Mutating a minibinder against rubrerythrin

The target is rubrerythrin from Pseudomonadota, possibly one domain of it: MKKPSEQPISTVADLLLHAYTIEREASDRYLLLGDQMSAHNNPAIADLFYRLATIEGRHADEIKSRMQGMTIPERKPWTFQWLTPESPEAADISEAHYLMKPYHALKLALMGEEQAHRFFSAIAEHSRDPELRRLAEEFAGEELGHIEMVKKLLAEHPEPGADWDYDADPPAVVD

The starting design is a 70-residue minibinder: PEWFVRSIHLLEGYFILFLKTDLGNLYLAVVDKEGNVKQTFPPIEEISENLKRVIKEAVEFAKEVVKEAQ

Computed backbone of the complex, before any changes:
Amino acid sequence: MKKPSEQPISTVADLLLHAYTIEREASDRYLLLGDQMSAHNNPAIADLFYRLATIEGRHADEIKSRMQGMTIPERKPWTFQWLTPESPEAADISEAHYLMKPYHALKLALMGEEQAHRFFSAIAEHSRDPELRRLAEEFAGEELGHIEMVKKLLAEHPEPGADWDYDADPPAVVD
Amino acid sequence: PEWFVRSIHLLEGYFILFLKTDLGNLYLAVVDKEGNVKQTFPPIEEISENLKRVIKEAVEFAKEVVKEAQ
């Protein structure tokens, strides 16, 4: 079990491989969230996630092209990426609506972007290799841009209130 | 398939896991604090014992991290 700040990045090729993986997984995650919103009859929100997937996919493609001609080590198995929980005391255990609400999907997206930003920021702050620091600063800046974009969307889709009643309320049966 | 937990989020009392297989397929799972899978997307027709073990390990790890952050 490893803490997020213990990632051993020592070469440009290794950093680029991690950056590509992060951007590719972000794009895949946005496609999944888009499909989820579409399946739950939220097509406008699905479109927003598909646009984000396109942005992240272009970033991944750009990184891939920068790796062209490099000898890239065979990838290691996937590792955990732990994200700081928002608040354990804010629990609402009555809901199975997580995947149906734009707010919650956008919160998940923001958490992912913040983790990616923390990853690159830690490398930029602690690496002794000037080239690794410069690249990590570049990627951290890109992730900050993604964070601002998702925050703007989140502000347009506030936390659901008691008036989310277009259909039946959450189950009211006594538990 | 072989399962990997890519990320864990605590959101409104549930653990939200992004899961990936060794073939690259991505899934989202809503999991309670006991490690019970409440929902997945795409749907997982049969949750294998290996996946249950992976999920429970991830939830116990996440609980430990939350406890240390307090």
């Amino acid at each position: 079990m490893k803490k997020p700040s213990e990632q051993p990045i020592s070469t440009v090729a290794d950093l680029l491989l991690h950056a590509y993986t992060i951007e590719r997984e972000a794009s895949d995650r946005y496609l999944l969230l888009g499909d989820q919103m579409s399946a739950h009859n939220n097509p406008a929100i699905a479109d927003l996630f598909y646009r984000l997937a396109t942005i992240e996919g272009r970033h991944a493609d750009e990184i891939k092209s920068r790796m062209q001609g490099m000898t890239i080590p065979e990838r290691k198995p996937w590792t955990f990426q732990w994200l700081t929980p928002e608040s354990p005391e804010a629990a609402d255990i009555s809901e199975a609506h997580y995947l149906m609400k734009p707010y919650h999907a956008l919160k998940l997206a923001l958490m992912g972007e913040e983790q990616a930003h923390r990853f690159f920021s830690a490398i930029a702050e602690h690496s002794r290799d000037p080239e690794l620091r410069r690249l990590a600063e570049e990627f951290a800046g890109e992730e900050l841009g993604h964070i601002e974009m998702v925050k703007k969307l989140l502000a347009e889709h506030p936390e659901p209130g008691a008036d989310w009643d277009y259909d039946a309320d959450p189950p009211a049966v006594v538990d | 398939p072989e399962w990997f937990v890519r990320s864990i989020h605590l959101l409104e009392g549930y653990f939200i896991l992004f899961l990936k297989t060794d073939l690259g397929n991505l899934y989202l799972a809503v999991v309670d604090k006991e490690g019970n899978v409440k929902q997945t997307f795409p749907p997982i027709e049969e949750i294998s014992e290996n996946l249950k073990r992976v999920i429970k390990e991830a939830v116990e790890f996440a609980k430990e991290v939350v406890k240390e952050a307090q």

The binder lays a four-stranded sheet and a helix against the target. The sheet covers a helical stretch with acidic Glu25 and Asp28 beside hydrophobic Leu32 and Leu33, and reaches across to the target's Leu99, His104 and Leu108. The binder's helix meets the target's Met1 and a loop around Trp82. All structures and binding changes here are a model's predictions, not observations. Each mutant is built on the best design so far, the working design, and compared with it.

E12W with A58L makes predicted binding much weaker. The binder's loop residue Glu12 hydrogen-bonds to the target's His104, and Ala58 in its helix rests on the target's Phe80. The mutant has no reliable placement, so its contacts cannot be read. Both replacements add bulk, but either could be responsible.

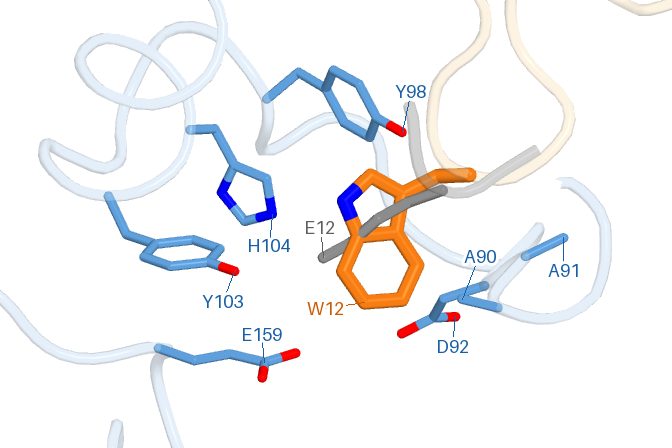
E12W is laid onto the earlier design's pose near the target's Tyr103, His104 and Glu159, with the old side chain gray, the new one orange and target residues blue. In every panel, a dashed line is a polar contact in that particular model; the text counts only contacts that most of the models share.

Swap in L11K and G13M, and the model gives a weaker binder. In the first strand, Leu11 lies against the target's His104, Lys107 and Leu108. Lysine instead forms salt bridges with the target's Glu86 and Glu89, and the binder's Glu12 loses its hydrogen bond. Loop position 13 only grazes the target with either residue. The new charge pairs apparently fail to repay what is lost.

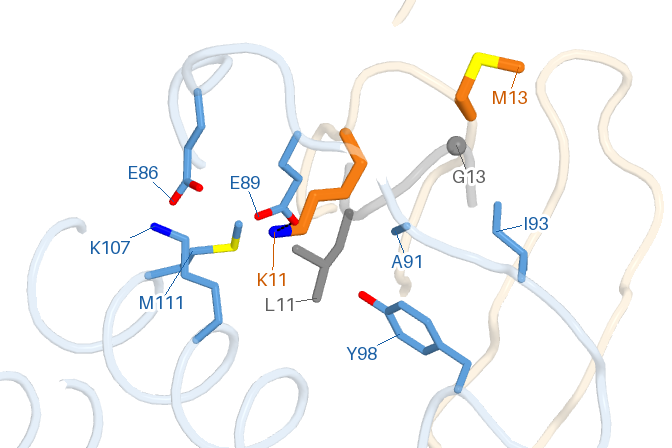
L11K and G13M are shown with the target's Glu86, Glu89, Ile93, Lys107 and Met111.

R6Q with K33E is expected to leave the binder about as potent as the working design. Glutamine in the first strand still packs against the target's Glu25 but gives up arginine's salt bridge to it. The binder's loop position 33 makes no lasting contact either way. The salt bridge seems dispensable, perhaps because water competes well for exposed charges.

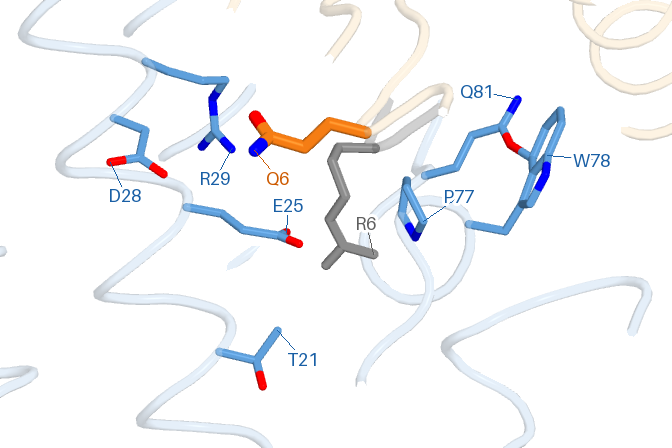
R6Q is shown with the target's Glu25, Asp28 and Arg29.

R6W alone makes little difference to predicted binding. Tryptophan also forfeits the salt bridge, but spreads over the target's Glu25, Asp28 and Arg29. Charged side chains have nonpolar stems that a ring can lie against, which may offset the loss. The working design keeps Arg6.

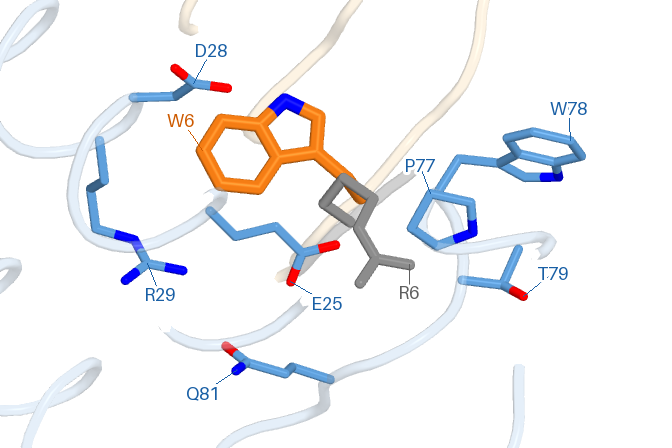
R6W is shown with the target's Glu25, Asp28, Arg29 and Trp78.

Put in F18L and L26M, and the result is computed to be a far weaker binder. Phe18, in the second strand, covers the target's Arg29, Leu32 and Leu33, while Leu26, in the third, meets its Asp28 and Leu32. The mutant finds no dependable docking position. Both replacements are hydrophobic, so this patch may need a particular shape as well.

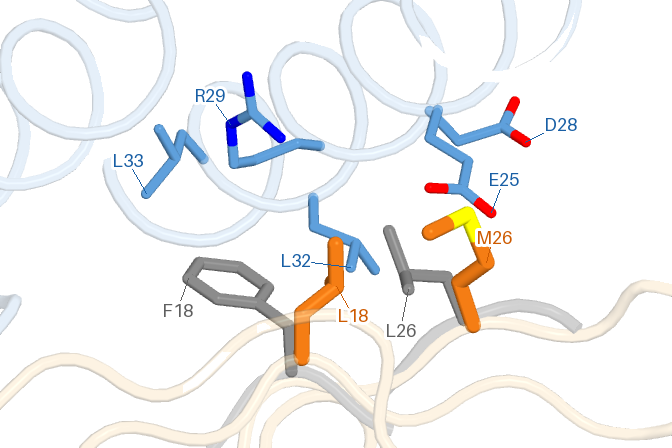
L26M and F18L are shown with the target's Asp28, Arg29, Leu32 and Leu33.

E12F with K20N may render the binder less potent than the working design, by the model's estimate. Phenylalanine packs against the target's Ile93, Tyr103, His104 and Lys107 but cannot keep the hydrogen bond to His104. In the second strand, asparagine loses Lys20's salt bridge to the target's Asp28, although the binder's Arg6 picks one up. The lost polar contacts may outweigh the added packing.

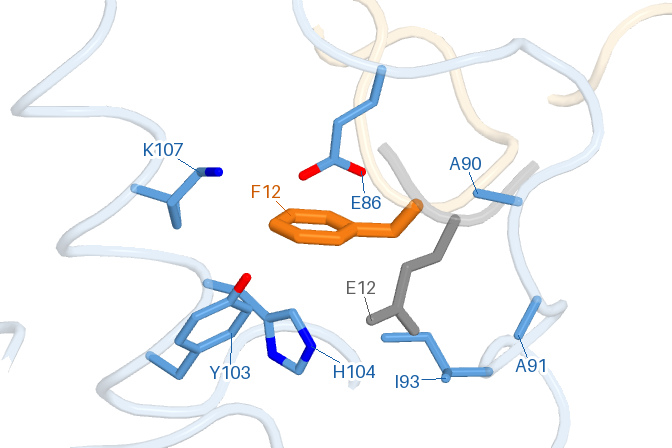
E12F is shown with the target's Ile93, Tyr103, His104 and Lys107.

F41Q with F61S weakens predicted binding. In the fourth strand, Phe41 spans the target's Leu32, Asp35, Gln36 and Ala39, whereas glutamine reaches only Asp35 and Gln36. In the helix, serine gives up Phe61's contact with the target's Met1. Hydrogen bonds appear elsewhere, but removing the two rings probably costs more in hydrophobic contact.

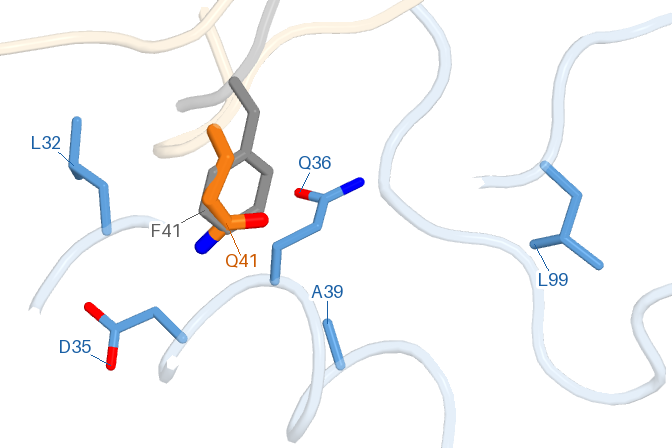
F41Q is shown with the target's Leu32, Asp35, Gln36 and Ala39.

Swap in L11F and Q39I, and the binder ends up weaker in the model. Phenylalanine keeps the target's Leu108 but trades its His104 and Lys107 for Ile93 and Met111. Isoleucine, in the fourth strand, touches the target's Ala96 where Gln39 touched Leu99. The whole binder shifts and its Glu12 loses the hydrogen bond, suggesting that a more hydrophobic surface helps little if it fits differently.

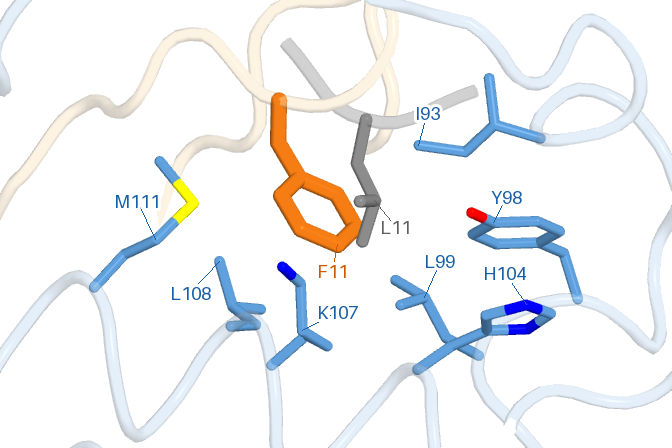
L11F is shown with the target's Ile93, His104, Lys107, Leu108 and Met111.

R6E with L26F is predicted to render the binder far less potent than the working design. No trustworthy complex emerges. Glutamate would put a negative charge beside the target's Glu25, Arg6's former partner, and phenylalanine might crowd the spot where Leu26 meets the target's Asp28 and Leu32. The pair cannot separate these explanations.

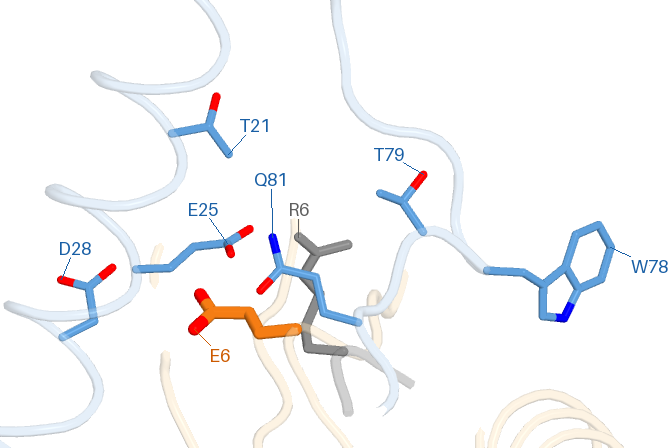
R6E is shown with the target's Glu25, Asp28 and Gln81.

E12D with A58M makes computed binding essentially no different. Aspartate preserves the hydrogen bond to the target's His104, remains near the like charge of its Glu159, and adds packing on its Ile93 and Leu99. Methionine reaches the target's Met1 and Gln81 in place of Phe80. Keeping the hydrogen bond may be why this pair is tolerated, but neither mutation is carried forward.

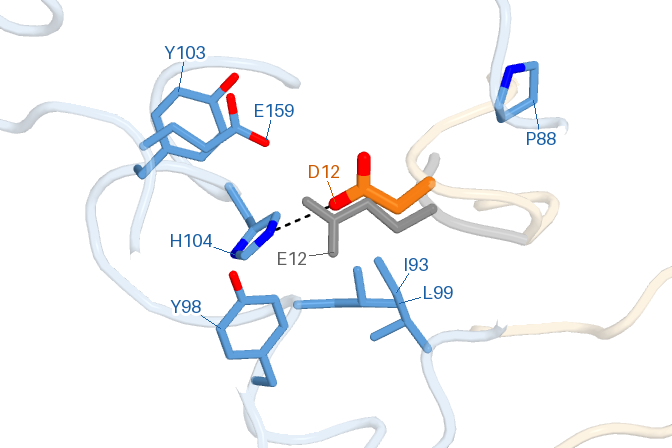
E12D is shown with the target's Ile93, Leu99, His104 and Glu159.

Introduce S7F and L11I, and the prediction is a weaker binder. Ser7, in the first strand, only brushes the target's Gln81, while phenylalanine packs on its Arg29, Gln81 and Gln115. Isoleucine leaves Leu11's partners for the target's Tyr98 and Met111. The binder's Glu12 hydrogen bond and Lys20 salt bridge both disappear. Each replacement of Leu11 has cost that hydrogen bond, though always alongside a second mutation.

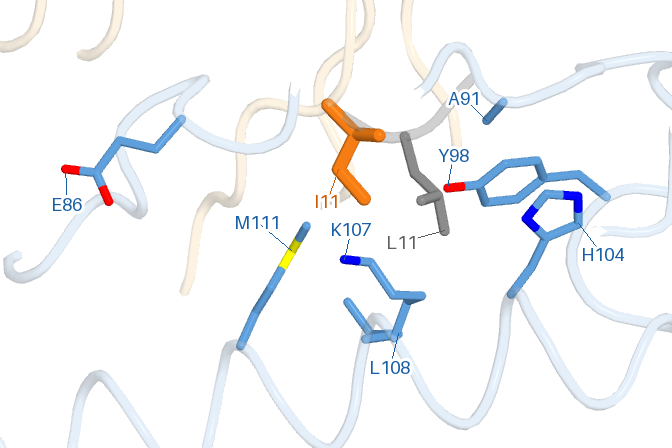
L11I is shown with the target's Tyr98, His104, Leu108 and Met111.

Y27P may render the binder much less potent than the working design, according to the model. Tyr27 hardly touches the target's Leu32, yet the mutant cannot be placed with confidence. Proline lacks a backbone amide hydrogen and fits poorly within a sheet, so it probably disturbs the third strand, which carries the binder's Leu26 and Leu28.

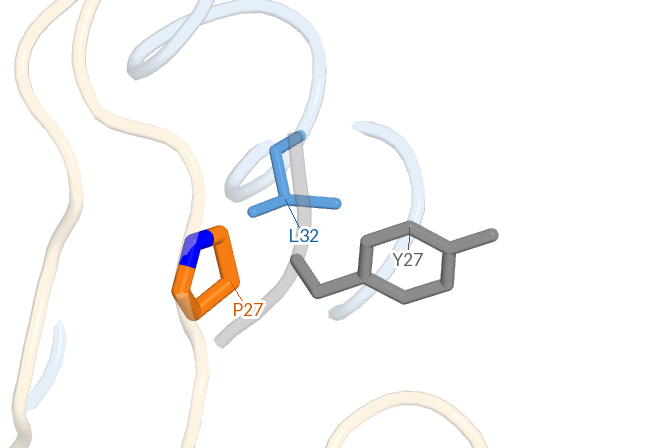
Y27P is laid onto the earlier design's pose beside the target's Leu32.

P43R makes predicted binding stronger. Neither residue at this loop position holds a steady contact with the target. Elsewhere, the binder's Leu11 gains the target's Met111, while its Arg6 and Val66 lose some packing. These contacts do not explain the gain, which might come from a change in loop shape or overall charge. The working design now carries Arg43.

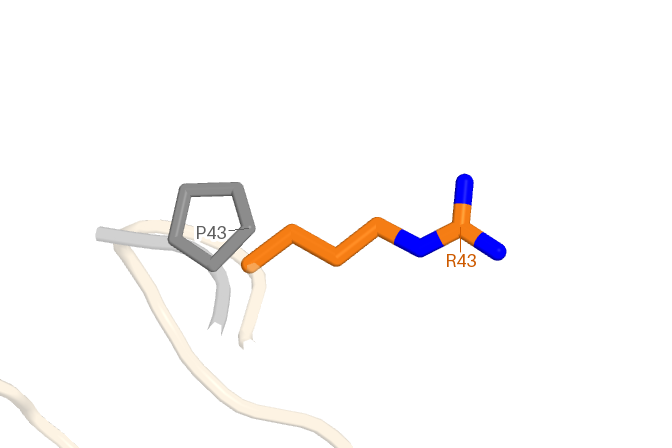
P43R is shown with no target residue close enough to draw.

Swap in S7H and the binder ends up weaker, as modelled. Histidine packs on and hydrogen-bonds to the target's Arg29, which serine only skims. However, the binder's Glu68 loses a salt bridge to the target's Lys3, and its Tyr14 moves from the target's Ile93 to Tyr98. A larger residue here may gain local contact at the expense of the wider fit, which would also agree with the S7F mutant.

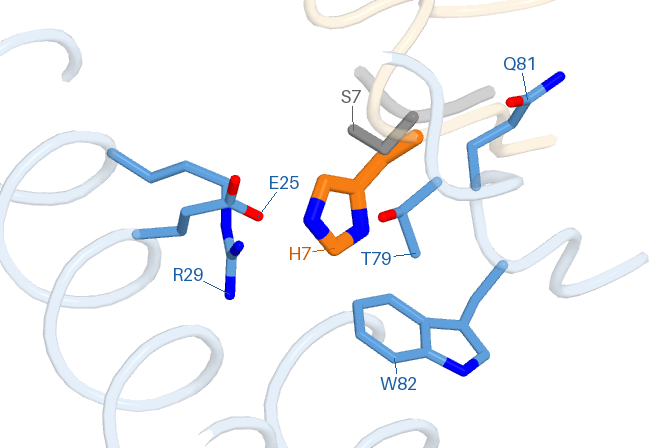
S7H is shown with the target's Glu25, Arg29 and Gln81.

L10A with E57V should leave predicted potency about level with the working design. By now Leu10, in the first strand, only grazes the target's Pro85, Pro88 and Met111, and alanine is similarly peripheral. Valine in the helix drops Glu57's faint contact with the target's Met1. The binder's Lys20 and Glu68 lose their salt bridges without evident cost. Neither mutation is kept.

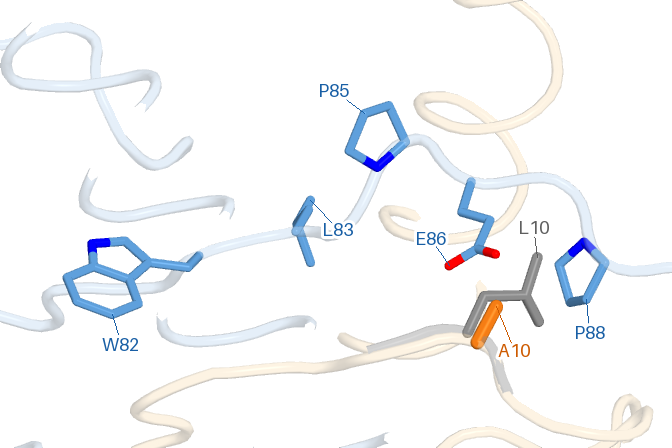
L10A is shown with the target's Pro85, Glu86 and Pro88.

V5Q with Y27V makes modelled binding much weaker. Val5, in the first strand, has no regular target contact, while glutamine hydrogen-bonds to the target's Gln81. Position 27 still scarcely meets the target's Leu32, but the binder as a whole moves. The direct contacts do not account for the loss, and one or both original residues may support the binder's fold.

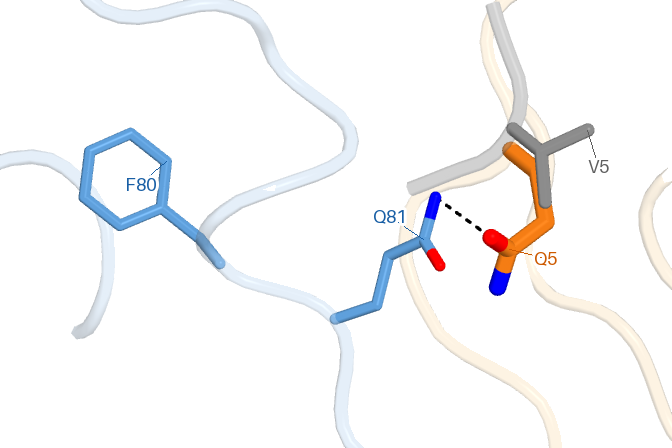
V5Q is shown with the target's Phe80 and Gln81.

Swap in R6M and H9F, and the model yields a stronger binder. Methionine trades the salt bridge for packing on the target's Glu25 and Asp28, and its backbone hydrogen-bonds to Gln81. Further along the strand, His9 packs only on the target's Leu108, whereas phenylalanine also reaches Arg29, Met111 and Gly112. A nonpolar ring plausibly suits this largely hydrophobic patch, though neither mutation is tested alone. Both join the working design.

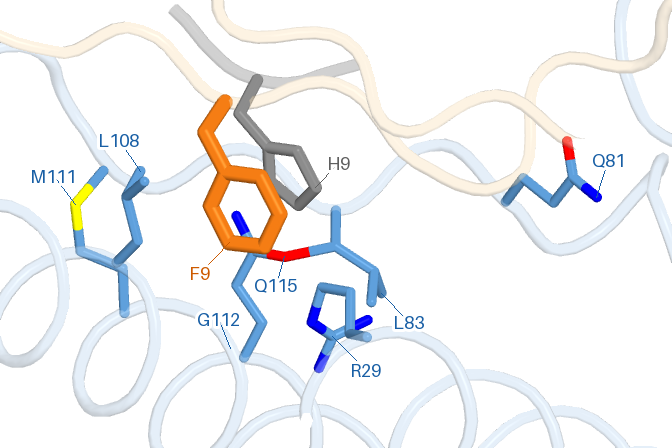
H9F is shown with the target's Arg29, Leu108, Met111 and Gly112.

L28Q with K33Q is predicted to render the binder more potent than the working design. In the third strand, Leu28 packs on the target's Leu32 and Met100, while glutamine instead hydrogen-bonds to its Gln36. The binder's position 33 remains out of contact. Pairing two amides at the edge of the hydrophobic patch is a reasonable explanation, but an indirect effect of K33Q cannot be excluded. Both are kept.

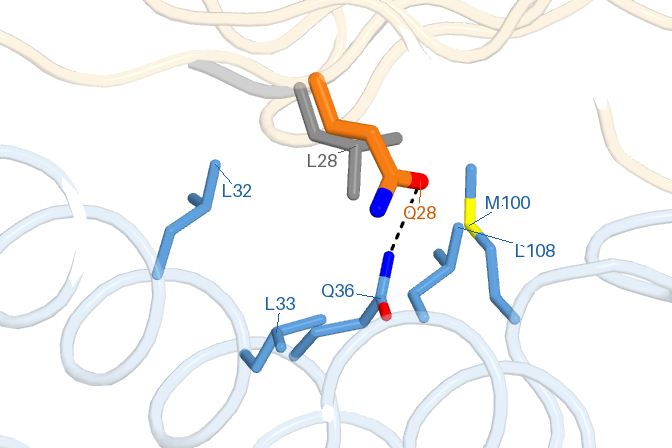
L28Q is shown with the target's Leu32, Gln36 and Met100.

The best design overall carries R6M, H9F, L28Q, K33Q and P43R. It has a confidently modelled interface and is predicted to bind far more strongly than the start: PEWFVMSIFLLEGYFILFLKTDLGNLYQAVVDQEGNVKQTFPRIEEISENLKRVIKEAVEFAKEVVKEAQ

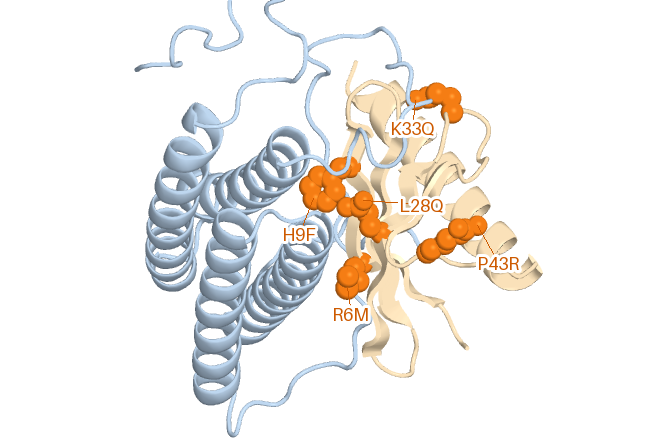
The whole final complex is shown with the target pale blue, the binder pale orange and the side chains that differ from the start as orange spheres.

Against this target, the predictions favor a well-fitted hydrophobic sheet face. The binder's Phe9, Leu11, Ile16 and Phe18 gather around the target's Leu108, and its Phe18, Leu26 and Phe41 cover the target's Leu32. The favored design has aromatic rings at 9, 18 and 41, leucines at 11 and 26, and Phe61 against the target's Lys3, Pro4 and Trp78. Much of this evidence comes from paired mutations, so individual contributions remain uncertain.

Around that core, the predictions favor glutamate or aspartate at binder position 12 for the target's His104, glutamine at 28 for its Gln36, and a small serine at 7, which ends up hydrogen-bonded to its Glu25. Position 6 accepts uncharged side chains, with methionine in the best design, and arginine is preferred to proline at 43 despite making no steady contact.

The predictions argue against bulky rings at binder positions 7 and 12, replacing Leu11 or Leu26, proline in the third strand, and possibly a negative charge at 6. They also suggest leaving Val5 and Tyr27 in place. A new hydrogen bond or salt bridge appears to help only when the rest of the interface keeps its fit.